Student: How does a small protein grip a site that combines an exposed strand edge, which wants backbone hydrogen bonds, with greasy side chains and scattered charges? The target is an acyl-CoA thioesterase from Actinomycetota.

Target: MADRYRHSLRIRYGECDMQGIVFNANYLAYVDDAVDTWVRECLGHFEDYGFDFMLKKATFEWQGPATFGDTLDLDLAVDRWGSSSFDVGIEGTAAGRPLFTATIVYVSVVLKKNTPTPVPASVREALSH

Starting binder, 63 residues: GADERPRYVVEVEFDYGSRSVTVRAYFDEDFDEDDPDQREAWERARRTLREFEEVARERMARR

A model of the two together, with the target as the first chain:
């Protein structure tokens, strides 16, 4: 799929239980870091423009485990635009094997005040291609 | 088949105003609790829910 942003990371020993299976709560950091990386590749240091993004909600469903040594491939796209929020959909695979899907709801906020503000048009344009 | 597993969804929600975190887990309505494999999946989901509560609480504390 040519329209999704690809982010890849390697699973490390410290992120796994004694059987080498990733602790599922680590997926929260994986997806949030992937979105942060994507947004910064598109917009640079967006805090200079006075806004920030706050993770409001994340939903996860797993199809299989990731294990120590896997490379986790994440494919990201914005699935829904709200006024002050947007939903990022994530599909996670390892070597093409489906591992999980996630949806993260972000709220656009005024930097430091953290009060909701409309999603800037530059963000909508940058994350919609 | 051998690759079929009971599916469950975990949801975490942050309330920055009240500084609270809610974590929920949802299972398929057709889930058979008497099936040993599905009961194992239920126990795994409960562990995942507890893990998410710990990580989410730590994340909230840094804000």
């Amino acid at each position: 799929m040519a329209d999704r942003y690809r982010h890849s990371l390697r699973i490390r020993y410290g992120e796994c239980d004694m059987q080498g299976i990733v602790f599922n709560a680590n997926y929260l950091a994986y997806v949030d870091d992937a979105v942060d990386t994507w947004v910064r590749e598109c917009l640079g240091h967006f805090e200079d423009y006075g806004f920030d993004f706050m993770l409001k909600k994340a939903t996860f469903e797993w199809q299989g485990p990731a294990t120590f040594g896997d490379t986790l491939d994440l494919d990201l796209a914005v699935d829904r635009w709200g006024s002050s929020s947007f939903d990022v959909g994530i599909e996670g695979t390892a070597a093409g094997r489906p591992l999980f899907t996630a949806t993260i709801v972000y709220v656009s906020v005024v930097l430091k005040k953290n009060t909701p503000t409309p999603v800037p048009a530059s963000v909508r344009e940058a994350l919609s291609h | 088949g051998a690759d079929e597993r009971p599916r469950y969804v975990v949801e975490v929600e942050f309330d920055y105003g009240s500084r609270s975190v809610t974590v929920r887990a949802y299972f398929d309505e057709d889930f058979d609790e008497d099936d040993p494999d599905q009961r194992e999946a239920w126990e795994r989901a409960r562990r995942t829910l507890r893990e998410f509560e710990e990580v989410a609480r730590e994340r909230m504390a840094r804000r």

Tutor: Here the binder's first strand pairs with the target's strand around Lys56 to Phe60, while its helix lies against the target's Asn24, Ala25 and Asp32. All the complexes are computer models, so structures and binding outcomes alike are predictions, not measurements. Each mutant is compared with the template, the best design so far.

Student: If we swap in E13K/R59K, does the binder hold on any differently?

Tutor: Not really; predicted binding is about the same, so the template stays. On the binder's helix, Lys59 keeps arginine's salt bridge to the target's Asp32. On its strand, Lys13 rests against the target's Lys57 as glutamate did, despite the reversed charge.

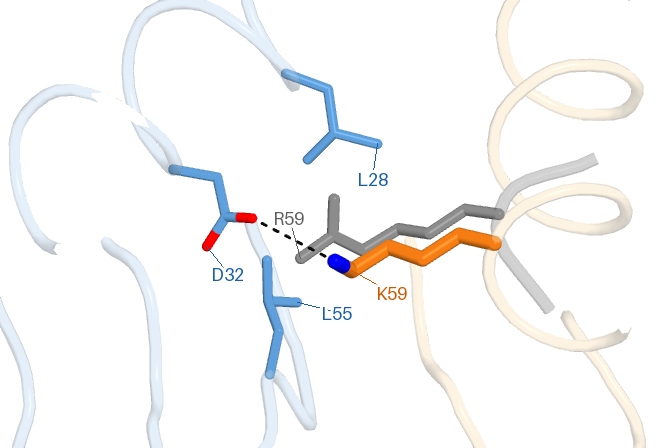
R59K near the target's Leu28, Asp32 and Leu55, with the old side chain gray, the new one orange and target residues blue. The close-ups each come from a single predicted structure, whose polar contacts are dashed; a bond that most other predictions lack is treated as absent in the text.

Student: Does E11V/E13Q/F14K/R63W bind more tightly or more loosely?

Tutor: Far more loosely, the model predicts. The binder's strand loses Glu11's salt bridge to the target's Lys57 and Phe14's packing on Leu55, and Gln13 only grazes the target. The terminal Trp63 trades the target's Met54 for Asp32 and Leu55. Replacing a buried-type ring with a charge may hurt, but four replacements share the blame.

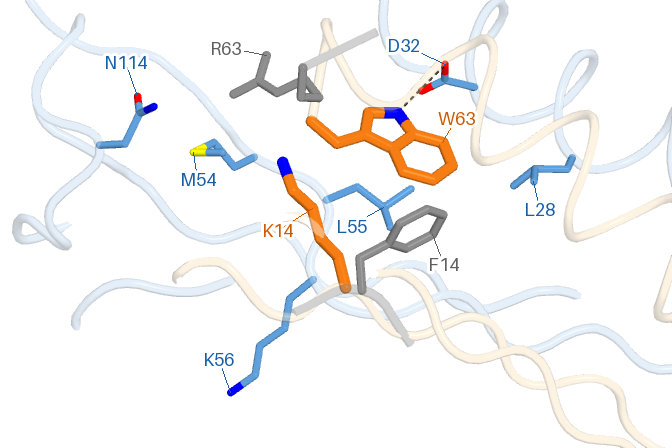
F14K and R63W with the target's Met54, Leu55, Lys56 and Asp32.

Student: True or false: G1N/R5P/V10I/T48D would impair recognition.

Tutor: False; predicted recognition improves, and this becomes the template. The binder's Ile10 keeps valine's backbone pairing with the target's Phe60 and its packing on Trp62. Asp48, on the helix, keeps threonine's hydrogen bond to the target's Asn24 but leaves Trp62. Asn1 and Pro5 make no lasting contact, so the contacts don't readily explain the gain.

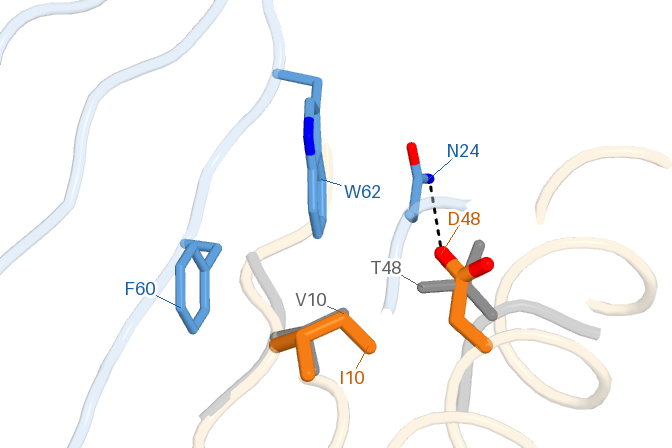
V10I and T48D beside the target's Asn24, Phe60 and Trp62.

Student: What happens to affinity with E51D/F52L?

Tutor: Predicted affinity holds steady, and the template stands. Phe52, on the binder's helix, touches the target's Asn24, Ala25, Phe60 and Trp62, whereas leucine reaches only Ala25. Position 51 stays peripheral. A smaller hydrophobic side chain seems tolerable at 52.

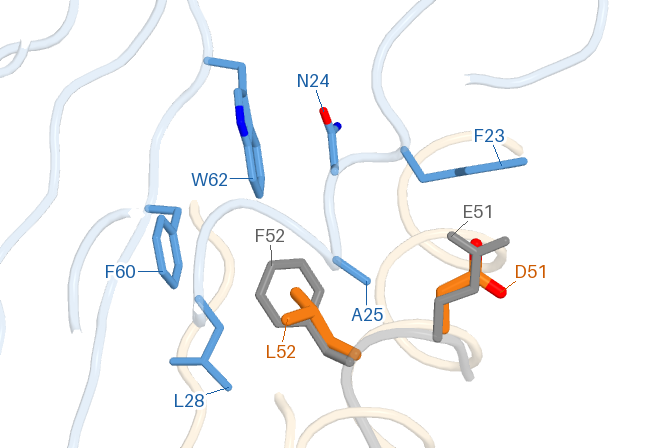
F52L and E51D near the target's Phe23, Ala25, Phe60 and Trp62.

Student: Suppose we introduce F14M/E51K. What happens to binding?

Tutor: It is expected to weaken. The binder's Met14 still packs on the target's Leu55 and pairs with the Lys56 backbone, while Lys51 hardly reaches the target. Elsewhere, the binder's Arg59 loses its packing on Leu55. A flexible chain may fill the space less well than a ring, though neither replacement is isolated.

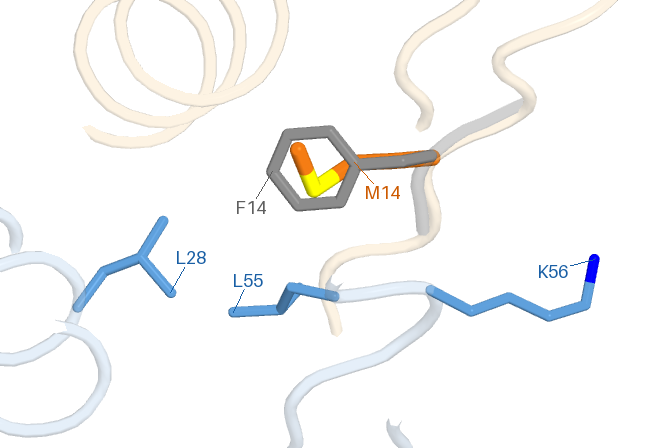
F14M beside the target's Leu28, Leu55 and Lys56.

Student: With F52W/R59M, does the grip change?

Tutor: Yes, the modelled grip loosens. The binder's Trp52 adds contact with the target's Leu28, but Ile10 comes off Trp62, perhaps through crowding. Met59 lies against the target's Leu28 and Asp32, yet cannot form arginine's salt bridge.

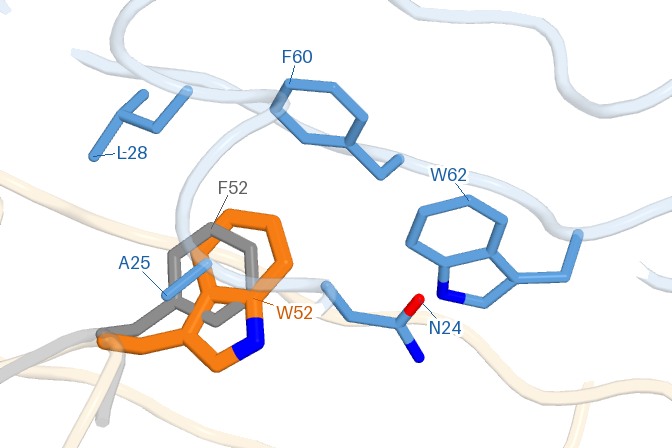
F52W among the target's Asn24, Ala25, Leu28, Phe60 and Trp62.

Student: Is V55F/R59E tighter or looser than the template?

Tutor: Looser, by prediction. On the binder's helix, Phe55 meets the target's Leu28 and Ala29 where valine met Ala25. Glu59 puts a negative charge beside the target's Asp32, so a salt bridge probably turns into repulsion.

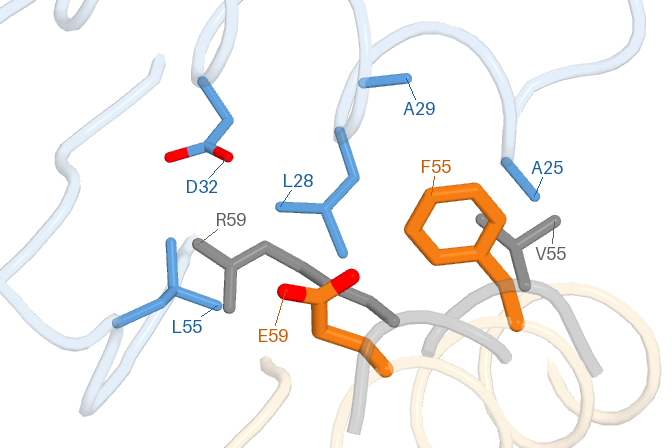
V55F and R59E near the target's Ala25, Leu28, Ala29 and Asp32.

Student: True or false: P6S/V9A would impair recognition.

Tutor: False; computed recognition improves, and this is the new template. Pro6, in the loop before the binder's strand, had no stable contact. Ser6 packs on the target's Trp62 and forms a backbone hydrogen bond with it. Serine has the backbone NH that proline lacks, so it plausibly extends the pairing. The binder's Ala9 touches the target's Glu61 as valine did, and may contribute too.

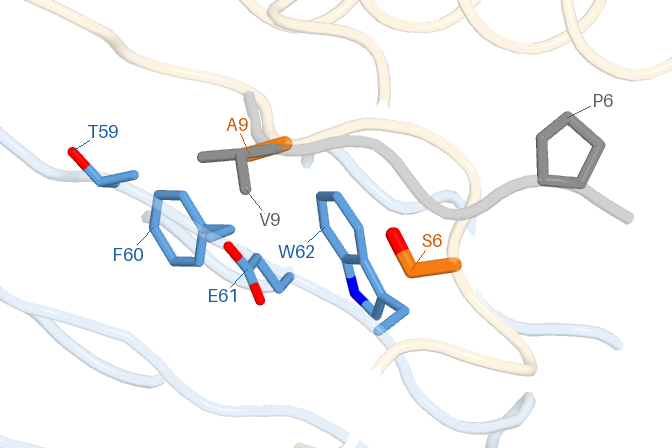
P6S and V9A along the target's Thr59, Phe60, Glu61 and Trp62.

Student: What does R44Q/E51Q do to affinity?

Tutor: Predicted affinity stays level, so we keep the template. Both positions sit on the fringe of the binder's helix. Gln44 brushes the target's Asn24, and Gln51 skims Phe23 and Ala25 as glutamate did, so their charges seem to matter little.

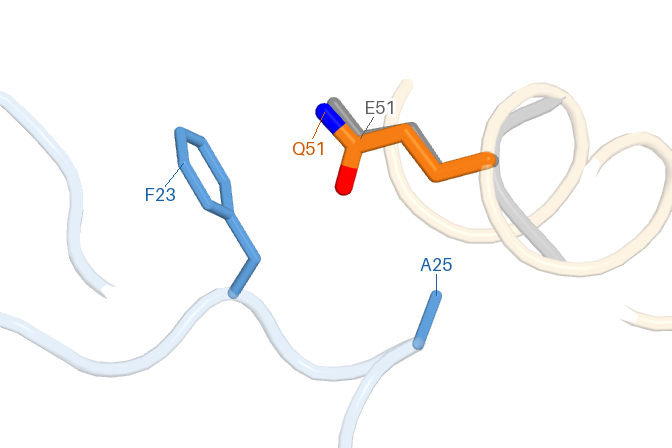
E51Q near the target's Phe23 and Ala25.

Student: Suppose we make S6I/F52E. What follows?

Tutor: Binding is expected to weaken greatly. The model finds no reliable placement for the binder, so the new contacts are unknown. The binder's Ser6 and Phe52 both touched the target's Trp62. A carboxylate in Phe52's largely nonpolar surroundings is a likely cost, though Ile6 may add to it.

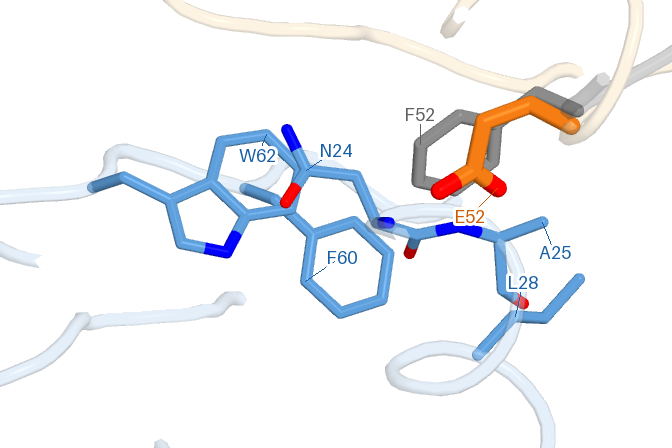
F52E with the target's Asn24, Ala25, Leu28, Phe60 and Trp62.

Student: If we swap in F14W/E51Q, does the binder hold differently?

Tutor: Yes, its predicted hold weakens. The binder's Trp14 keeps the target's Leu55 and spreads over Leu28, Lys56, Lys57 and Ala58, while Gln51 settles on Phe23. However, the binder's Tyr16 loses its packing on Leu55. The larger ring may gain contacts at a neighbor's expense.

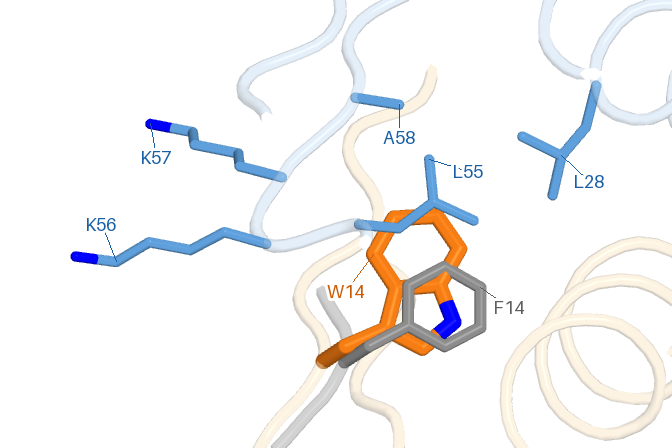
F14W against the target's Leu28, Leu55, Lys56, Lys57 and Ala58.

Student: Does I10V/F52Y bind more tightly or more loosely?

Tutor: Much more loosely in the prediction. The binder's Val10 keeps isoleucine's contacts. Tyr52 keeps phenylalanine's, adding the target's Leu28 and a hydrogen bond to the Asn24 backbone. These contacts don't explain the drop. The hydroxyl may be costly to bury, or the shorter valine may pack less snugly.

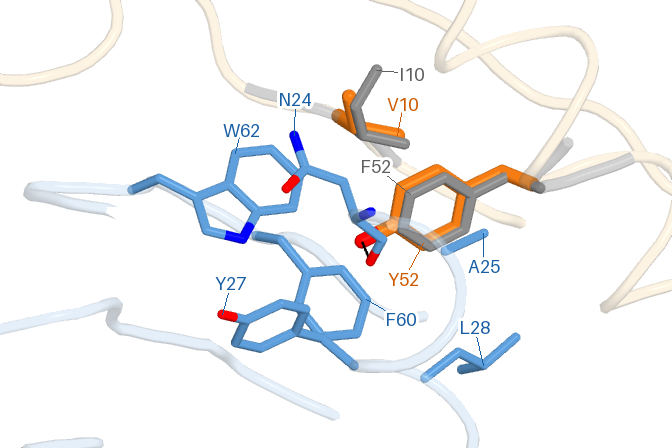
F52Y and I10V near the target's Asn24, Leu28, Phe60 and Trp62.

Student: True or false: F14W/R59Y would impair recognition.

Tutor: False; modelled recognition stays steady, and the template is unchanged. The binder's Trp14 makes the same broad contacts as before. Tyr59 gives up the salt bridge to the target's Asp32, but packs on Leu55 and hydrogen-bonds to its backbone. So neither Trp14 nor losing that bridge always harms; the accompanying replacements seem to matter.

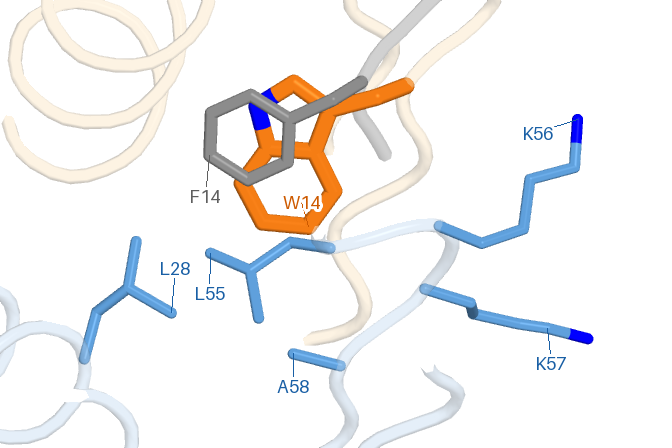
F14W beside the target's Leu28 and Leu55 to Ala58.

Student: What happens to affinity with I10F/D48W?

Tutor: Predicted affinity falls steeply. The binder's Phe10 retains isoleucine's contacts, but Trp48 lacks aspartate's hydrogen bond to the target's Asn24. The binder's Ser6 also loses its backbone bond to Trp62. Two bulky rings may pry this end of the interface apart.

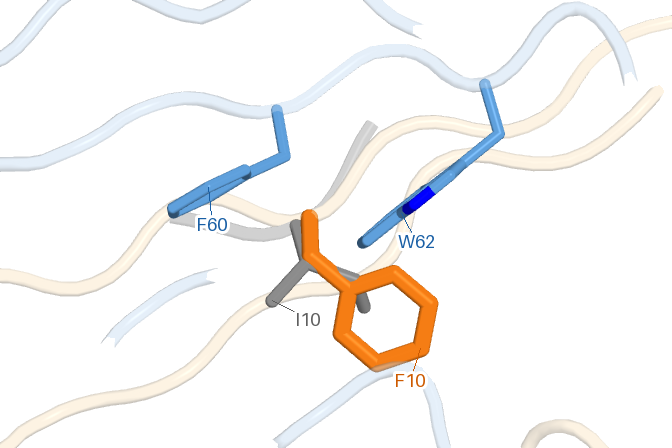
I10F next to the target's Phe60 and Trp62.

Student: Suppose E11Q/A41Q is introduced. How does binding respond?

Tutor: It is expected to improve, and this mutant becomes the template. On the binder's strand, Gln11 still lies against the target's Lys57 but trades the salt bridge for a hydrogen bond to Thr59. The binder's Tyr8 also regains packing on Trp62. A neutral amide may be cheaper to shield from water than a carboxylate. Gln41 makes no lasting target contact, though an indirect effect is possible.

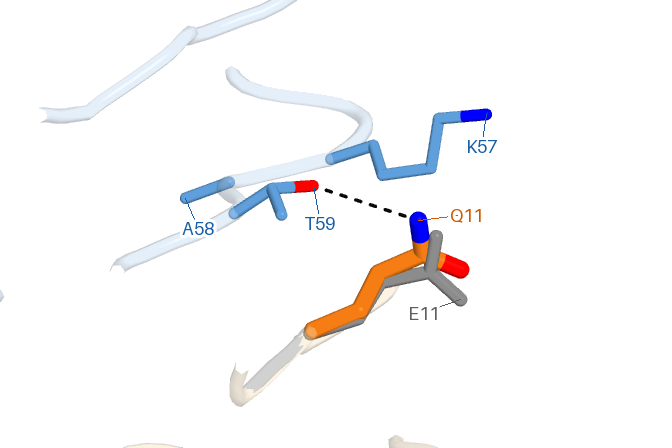
E11Q beside the target's Lys57, Ala58 and Thr59.

Student: With Y8R/E13Q, is the hold any different?

Tutor: Yes, it is predicted to be far weaker. The binder's Tyr8 packed on the target's Trp62, whereas Arg8 only grazes it. Gln13 meets the target's Lys57, but the binder shifts and Ser6 loses its hydrogen bonds to Trp62. The aromatic ring may help seat this end of the strand.

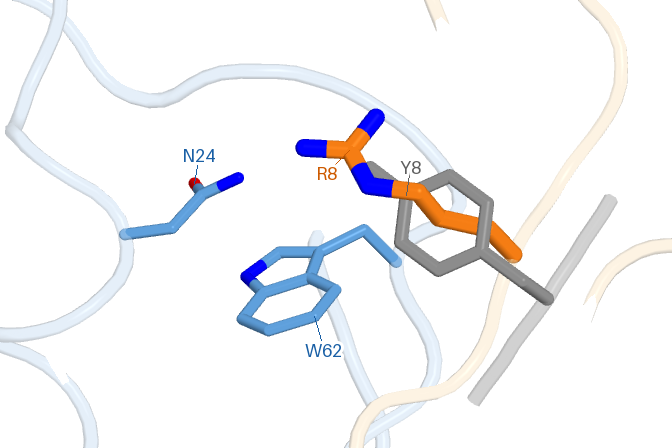
Y8R near the target's Asn24 and Trp62.

Student: Is P5I/D48A/V55S/R59Y tighter or looser?

Tutor: Far looser, as computed. The binder's Ile5 loses the contact proline now makes with the target's Gln63, and neighboring Ser6 detaches from Trp62. Ala48 cannot hydrogen-bond to the target's Asn24. Ser55 and Tyr59 bond to the target's backbone at Ala25 and Leu55, but the Asp32 bridge is gone. The new bonds apparently don't cover these losses.

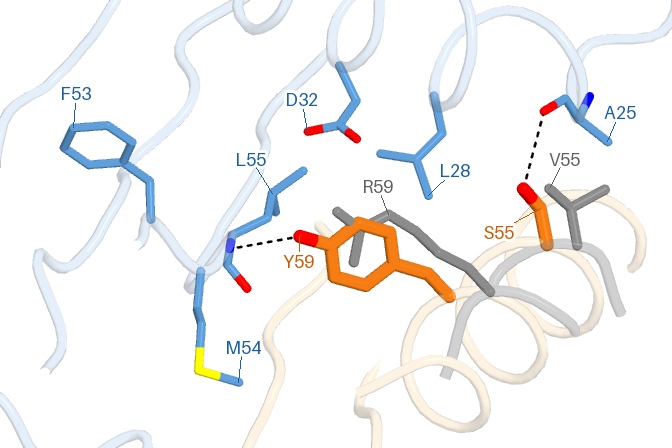
V55S and R59Y near the target's Ala25, Asp32 and Leu55.

Student: Which design comes out best overall?

Tutor: The one carrying G1N/R5P/P6S/V9A/V10I/E11Q/A41Q/T48D. It has a confidently modelled interface and is predicted to bind far better than the start.

Final binder: NADEPSRYAIQVEFDYGSRSVTVRAYFDEDFDEDDPDQREQWERARRDLREFEEVARERMARR

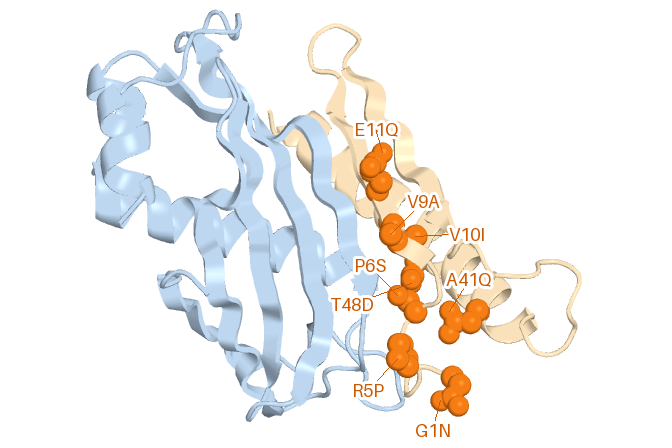
The final complex, with the target pale blue, the binder pale orange and side chains that differ from the start as orange spheres.

Student: So what does this target want from a binder?

Tutor: The predictions favor continuous backbone pairing, from binder positions 6, 10, 12 and 14 to the target's Trp62, Phe60, Ala58 and Lys56. Around the target's Trp62, they favor the binder's Ser6, an aromatic Tyr8, Ile10 and a moderately sized hydrophobe at 52, phenylalanine or leucine. At the other end, the binder's Phe14 and Tyr16 cover the target's Leu55, and on the helix the small Val55 meets Ala25.

The favored polar partners are Gln11 for the target's Thr59, Asp48 for Asn24, and arginine or lysine at 59 for Asp32, although tyrosine at 59 is tolerated in one pairing.

Because the replacements come in groups, the warnings are inferences. The predictions disfavor proline at binder position 6, charges at 8, 14 or 52, an acid facing the target's Asp32, losing the hydrogen bond from 48, and larger rings at 10, 48 or 52, even where they add contacts.